Biochemist: How does a small, soluble protein cover a site made mostly of leucines, alanines and other nonpolar side chains while accommodating the few polar groups among them? The target is the HTH-type transcriptional regulator CmtR, and the binder is a helical, 66-residue minibinder.

Target sequence: MAECLRNLDELSFDLAAEKELAYYAKALAHPARIRLLTVLAAGGCLGSDLVEQLGLAQSTVSEHLRILREAGFVHAEVQHPRTCFSLKPEAVARARELLALMLEQ

Starting binder sequence: MNLEELEREYERIKKEFEEGKDARETLREFIDLLDEILEIGKKNPKAFFLGIEAIVLAIAAIAAMQ

This is the structural model for those sequences.
């Protein structure tokens, strides 16, 4: 960028939107969570498969999955006695909306 | 457009950004790609992983805009 904006405080940028976009970025900012998403994209879905692929303790994998689920990147469907995980669109769709708002600033 | 074509577009945008393409234009292209990803993801949910990758690079483009 060749020149800084002098009047940034006059931008009608939604501070809540900045916080929300950062929340999605933070949910993705861990190599184990990227690996989890890679495995899900390759077709793995069972919690036991994810634990095996990561080589981490089950409680650690569960916490990573919780973070991804709460952010809206992953869906968990209980297929008793196991849980199946999959990618879902909600966080991606919302992040796209937020990015478009930032572009228009 | 199909998933393979989306992956090719993602790589093109990423490479152009790494080569110094304008960050604002790069952000625009990733937003457009996300629209296509979400449409294709209705039939092929694996596309959403590409969406995650595009979001990460779009955020990098925002940081470059400063």

Structural biologist: We can compare each variant of the binder with its parent, the best design up to that point. All structures and binding outcomes here are computed predictions, not measurements.

Biochemist: True or false: with prolines in place of Phe49 and Ile52, the binder no longer binds as well as the parent.

Structural biologist: True, it is predicted to bind less well. Phe49 rests on the target's Leu37, Thr38 and Ala41, and Ile52 on its Leu28, Leu37 and Phe73. The variant has no reliable placement. Prolines probably disrupt the binder's third helix, though neither can be blamed individually.

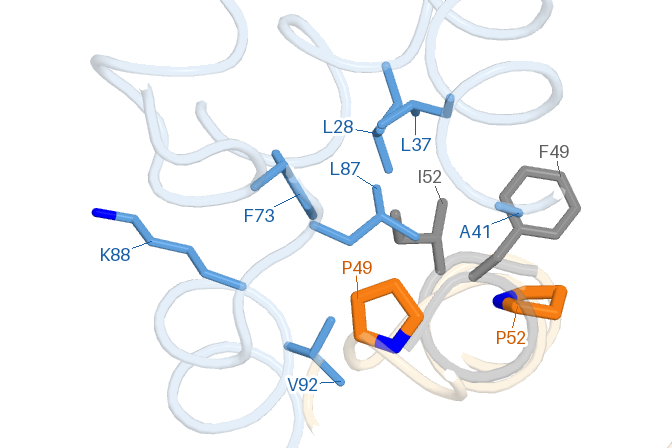
Prolines in place of Phe49 and Ile52, overlaid on the parent's pose near target Leu37 and Phe73, with old side chains gray, new ones orange and target residues blue. The close-ups each come from a single predicted structure, whose polar contacts are dashed; the description keeps to bonds found in a majority of the models.

Biochemist: Does alanine in place of Arg24, with serine in place of Ala58, hurt binding?

Structural biologist: No, predicted binding is essentially unchanged, and the parent stays. Arg24 lies against target Leu103 and hydrogen-bonds to its backbone, whereas alanine only grazes it. Serine keeps Ala58's contact with target Leu99. That hydrogen bond seems dispensable in this pairing.

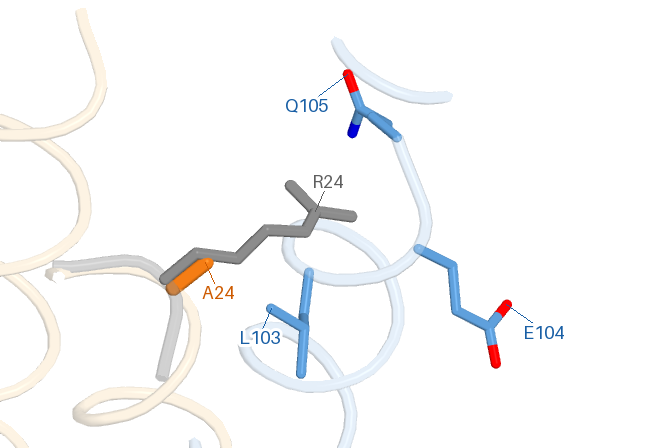
Alanine in place of Arg24, near target Leu103, Glu104 and Gln105.

Biochemist: Would tryptophan in place of Arg24, with glutamate in place of Val56, strengthen the grip?

Structural biologist: No, the modelled grip weakens. The parent's Arg24 holds target Leu103 and its Val56 brushes target Leu28, but the variant's position is uncertain. Either the bulky ring or a charge beside leucine could be responsible.

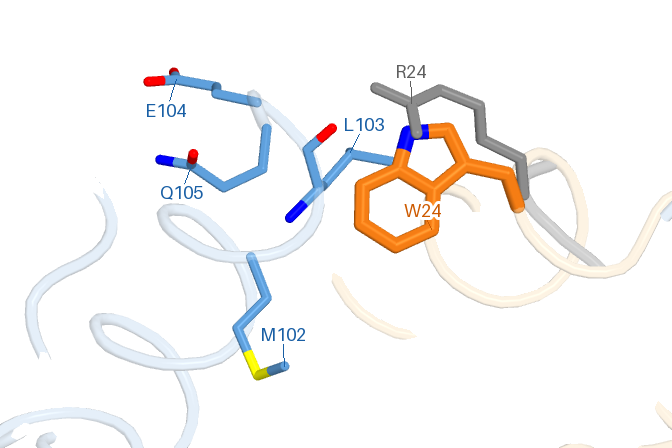
Tryptophan in place of Arg24, overlaid on the parent's pose near target Leu103 and Gln105.

Biochemist: What's the likely effect of histidine in place of Glu53?

Structural biologist: A large predicted gain in binding, making this the new parent. Glutamate has no steady partner, while histidine hydrogen-bonds to target Thr38. Elsewhere, the binder gains contacts with target Arg96 and Val92 and loses some with Leu37, Ala41 and Lys88. Exchanging an unpartnered charge for a hydrogen-bonding ring plausibly suits this largely nonpolar patch.

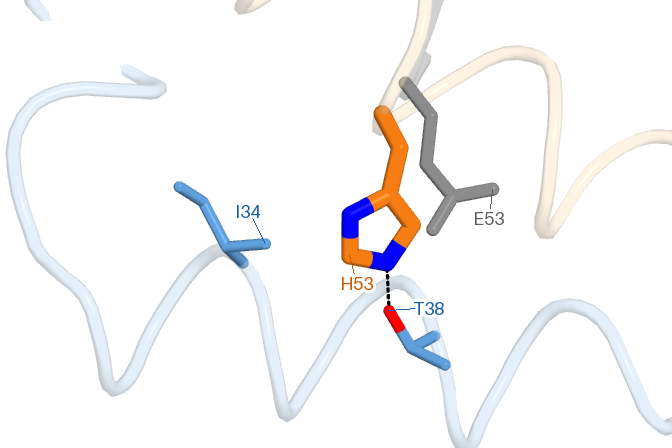
Histidine in place of Glu53, near target Ile34 and Thr38.

Biochemist: True or false: with tyrosine in place of Ile31, binding falls below the parent's.

Structural biologist: True, it is predicted to fall far below. Ile31 nestles among target Arg96, Leu99, Ala100 and Leu103, and with tyrosine no dependable complex emerges. The ring is probably too large for that space.

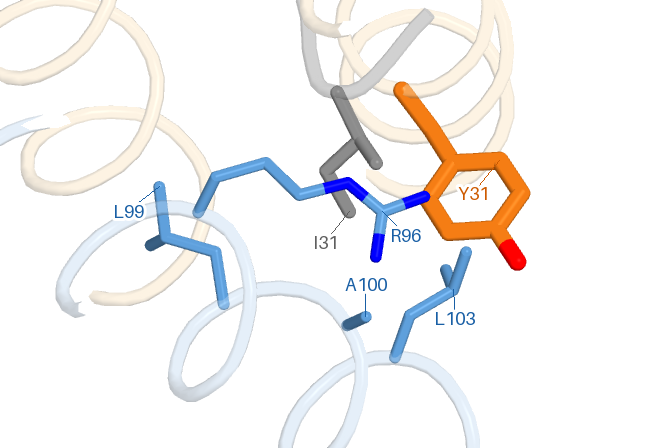
Tyrosine in place of Ile31, overlaid on the parent's pose among target Arg96, Leu99, Ala100 and Leu103.

Biochemist: Does histidine in place of Asp35 hurt binding?

Structural biologist: Yes, it badly hurts predicted binding. Asp35 forms a salt bridge with target Arg96, and the variant cannot be placed with confidence. Histidine lacks the negative charge, which likely explains the loss.

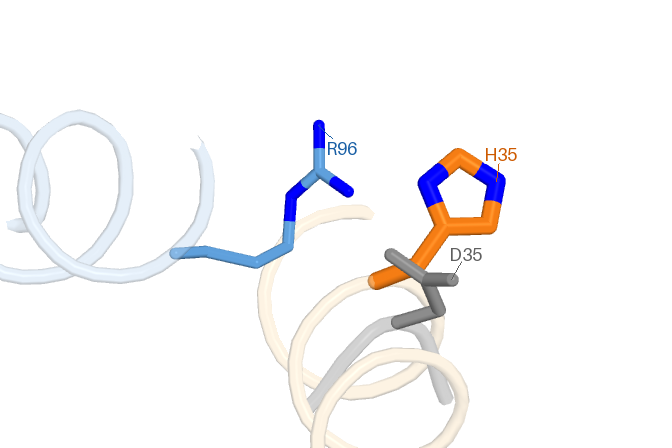
Histidine in place of Asp35, beside target Arg96.

Biochemist: Would leucine in place of Pro45 strengthen the grip?

Structural biologist: No, the computed grip is much weaker. Pro45 only skims target Ala41, and the leucine variant has no settled position. So slight a contact doesn't explain the loss; perhaps proline shapes the start of the third helix.

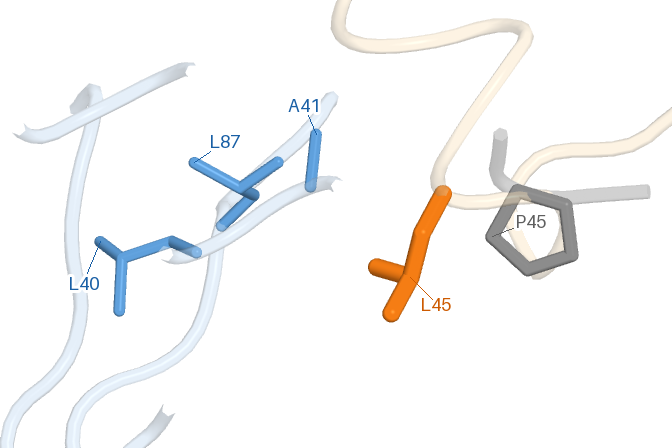
Leucine in place of Pro45, near target Leu40, Ala41 and Leu87.

Biochemist: What's the likely effect of lysine in place of Ile59?

Structural biologist: A large loss in predicted binding. Ile59 meets target Leu21 and Ala25, while lysine meets Ala22 and Ala25. Among other shifts, binder His53 loses its hydrogen bond to target Thr38. A charged side chain seems poorly suited to this hydrophobic patch.

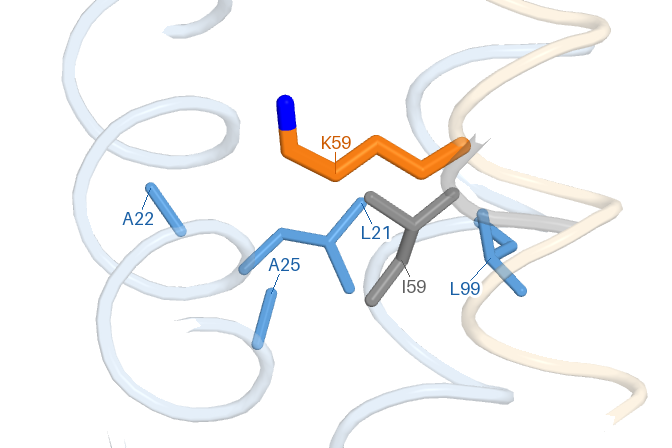
Lysine in place of Ile59, near target Leu21, Ala22 and Ala25.

Biochemist: True or false: with glycine in place of Leu27, the binder holds on less well.

Structural biologist: True, much less well in the prediction. Leu27 covers target Leu99 and Leu103, and without it the binding arrangement is unclear. Glycine removes that nonpolar surface and may also loosen the second helix.

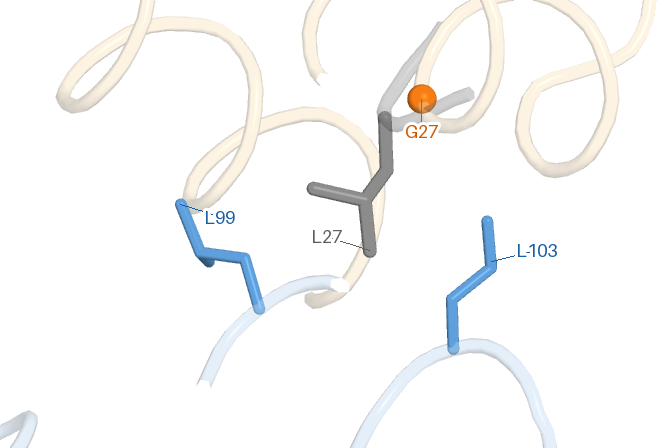
Glycine in place of Leu27, near target Leu99 and Leu103.

Biochemist: Does tryptophan in place of Arg24 hurt on its own?

Structural biologist: Yes, modelled binding suffers greatly. In this parent, Arg24 hydrogen-bonds to the backbone of target Leu103 and Gln105; tryptophan yields no trustworthy complex. Since alanine is tolerated in the earlier pairing, bulk may matter more than the lost bonds.

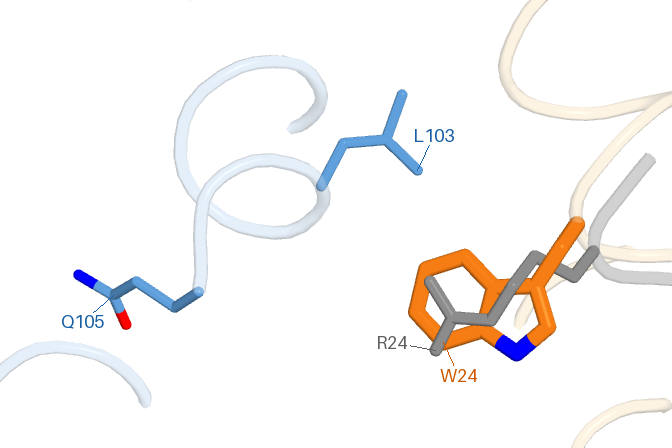
Tryptophan in place of Arg24, near target Leu103 and Gln105.

Biochemist: Would isoleucine in place of Leu34 tighten the grip?

Structural biologist: No, it is expected to weaken it. Both side chains touch target Arg96, but binder Leu38 loses its contact with that arginine. Branching closer to the backbone may disturb the neighbouring packing.

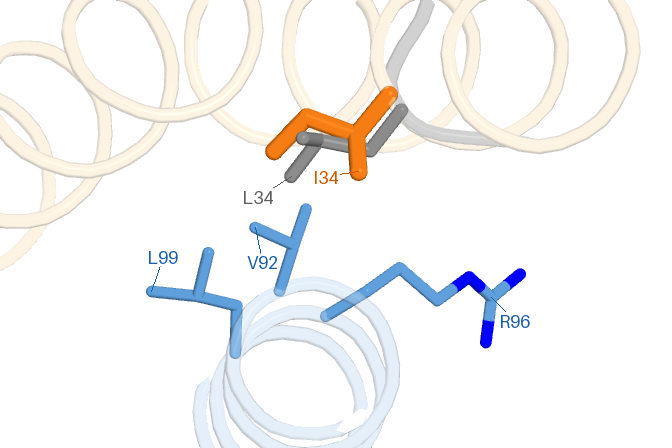
Isoleucine in place of binder Leu34, near target Val92, Arg96 and Leu99.

Biochemist: What should we expect from phenylalanine in place of Val56?

Structural biologist: A steep drop in computed binding. Val56 now fits against target Leu28 and Ile34, and phenylalanine leaves the docking in doubt. There is probably too little room for a ring.

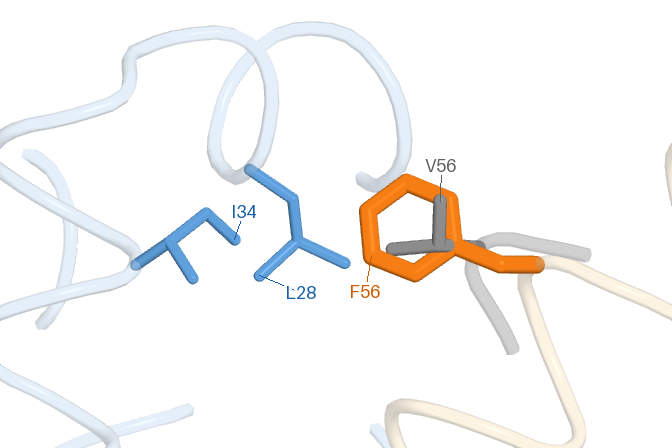
Phenylalanine in place of Val56, near target Leu28 and Ile34.

Biochemist: True or false: with glutamate in place of Arg24, the binder no longer matches the parent.

Structural biologist: True, predicted binding is far weaker. Glutamate still touches target Leu103, but the backbone hydrogen bonds disappear. Unlike alanine, it also brings negative charge toward the target's carbonyls and Glu104, which may repel it.

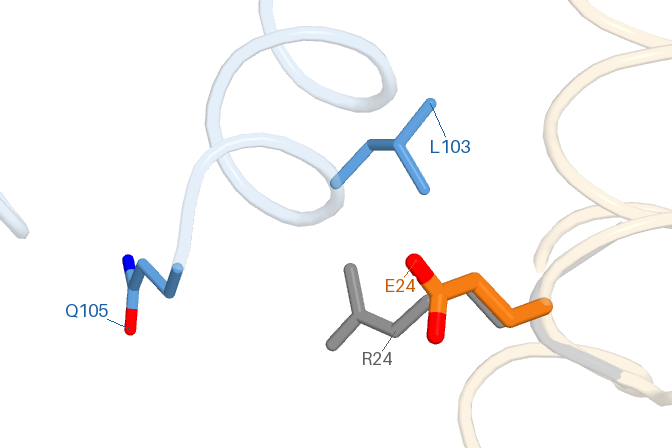
Glutamate in place of Arg24, near target Leu103 and Gln105.

Biochemist: Does tyrosine in place of Leu27 hurt binding?

Structural biologist: Yes, severely, by prediction. Leucine's packing against target Leu99 and Leu103 gives way to an uncertain placement. With glycine also losing, this position appears to prefer a medium-sized nonpolar side chain.

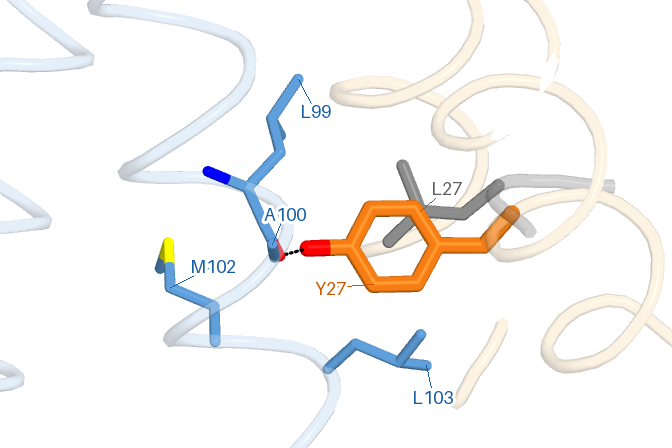
Tyrosine in place of Leu27, near target Leu99, Met102 and Leu103.

Biochemist: Would leucines in place of Phe48 and Ile62 strengthen the grip?

Structural biologist: Yes, modelled binding strengthens, and both join His53 in the parent. Leu48 keeps the ring's contacts with target Leu87 and Pro89 but not Val92, and Leu62 touches target Met102 as isoleucine does. Binder Leu27 and Leu38 lose target Leu99 and Arg96, respectively. These contacts don't explain the gain, and neither mutation can take sole credit.

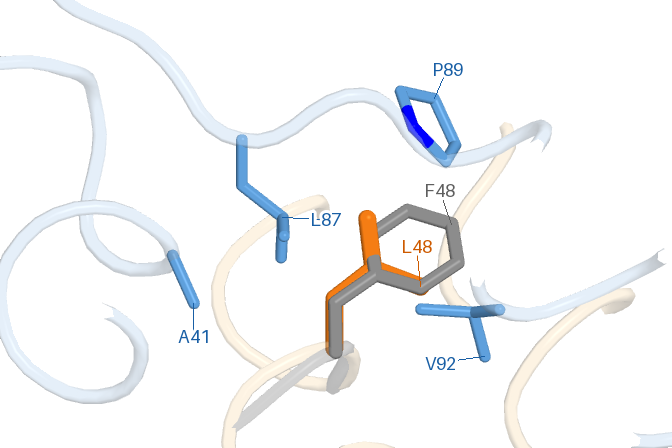
Leucine in place of Phe48, near target Leu87, Pro89 and Val92.

Biochemist: What's the likely effect of methionine in place of Lys46?

Structural biologist: A large predicted loss. Lysine lightly brushes target Ala41 and Ala42, while methionine settles against Ala41. Binder Leu27 and Phe49 gain contacts too, although Asp35 loses packing against target Arg96. The contacts offer no clear reason for so large a drop.

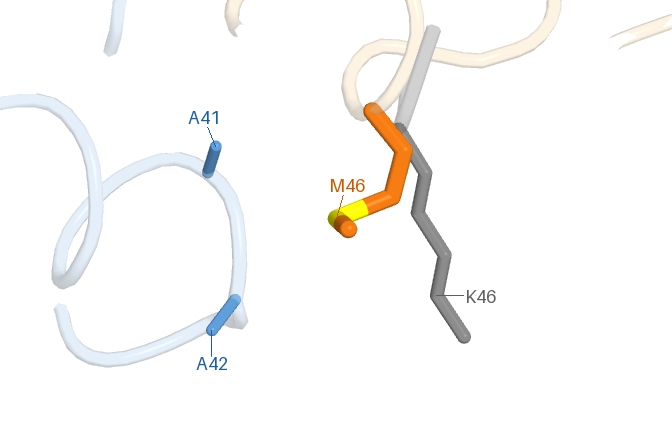
Methionine in place of Lys46, near target Ala41 and Ala42.

Biochemist: True or false: with glycine in place of Phe49, the binder no longer binds as well as the parent.

Structural biologist: False; it is predicted to bind better, and this becomes the parent. Phe49 leans on target Thr38, whereas glycine scarcely reaches Thr38 and Ala41. Binder Leu27 also regains target Leu99. Removing the ring may let the helices seat more comfortably.

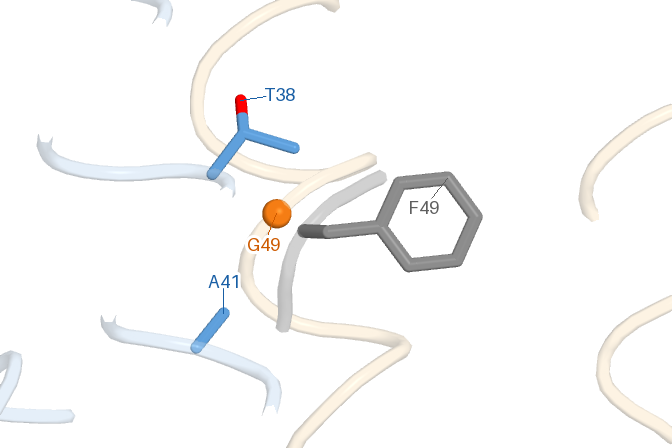
Glycine in place of Phe49, near target Thr38 and Ala41.

Biochemist: Does alanine in place of Gly49, with glutamate in place of Ile52, hurt binding?

Structural biologist: Yes, computed binding falls sharply. Gly49 hardly touches the target, but Ile52 sits against its Leu37, Phe73 and Leu87, and the variant finds no convincing position. Burying a charge there is the likelier cause, though alanine's effect isn't isolated.

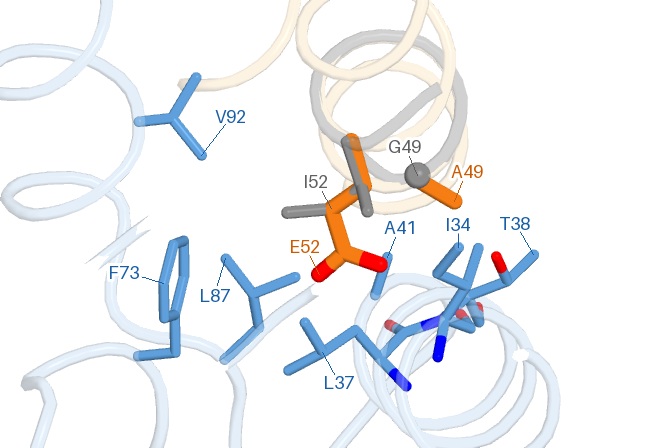
Alanine in place of Gly49 and glutamate in place of Ile52, overlaid on the parent's pose near target Leu37, Thr38 and Phe73.

Biochemist: Would methionine in place of Ile52 strengthen the grip?

Structural biologist: No, the predicted grip is far weaker. Methionine keeps target Leu37 and Phe73 and trades Leu87 for Leu28 and Val92. Some contacts appear elsewhere, but binder His53 loses its bond to target Thr38, and binder Leu27 and Val56 lose packing. The longer side chain may shift the whole interface.

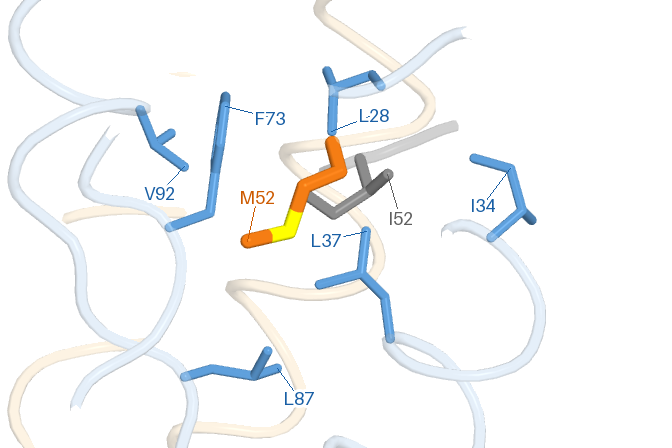
Methionine in place of Ile52, near target Leu28, Leu37, Phe73 and Val92.

Biochemist: Which design is best overall?

Structural biologist: The one carrying Leu48, Gly49, His53 and Leu62. It is predicted to bind far better than the starting design, with a confidently modelled interface.

Its sequence: MNLEELEREYERIKKEFEEGKDARETLREFIDLLDEILEIGKKNPKALGLGIHAIVLAIAALAAMQ

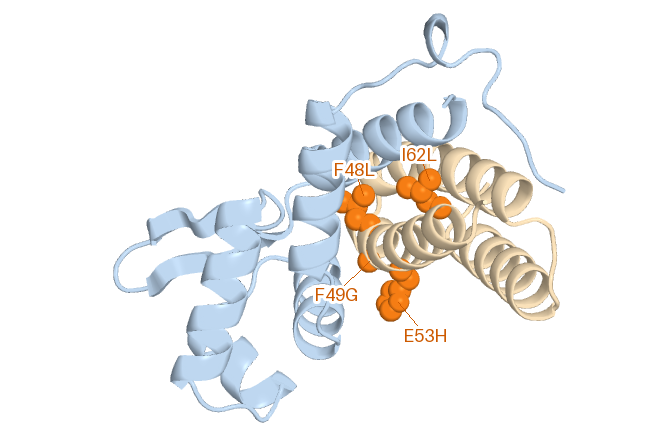
The final complex, with the target pale blue, the binder pale orange and side chains that differ from the start as orange spheres.

Biochemist: So what does this target want from a binder?

Structural biologist: The predictions favor two helices bearing closely fitted aliphatic side chains. On the binder's second helix, Leu27 and Ile31 cover target Leu99 and Leu103, and leucine is preferred to isoleucine at position 34. On the third, Ile52 meets target Leu37, Phe73 and Leu87, Val56 meets target Leu28 and Ile34, and Ile59 meets target Leu21 and Ala25.

The favored polar partners are Asp35 for target Arg96 and His53 for target Thr38. Around the binder's edges, the predictions support keeping Arg24, Pro45 and Lys46, with glycine at 49 and leucines at 48 and 62 as a pair.

They disfavor aromatic rings at 24, 27, 31 and 56, glycine at 27, negative charge at 24 and methionine at 46 or 52. Charges facing the hydrophobic patches and prolines within the third helix also look costly. Fit appears to matter more here than added contact.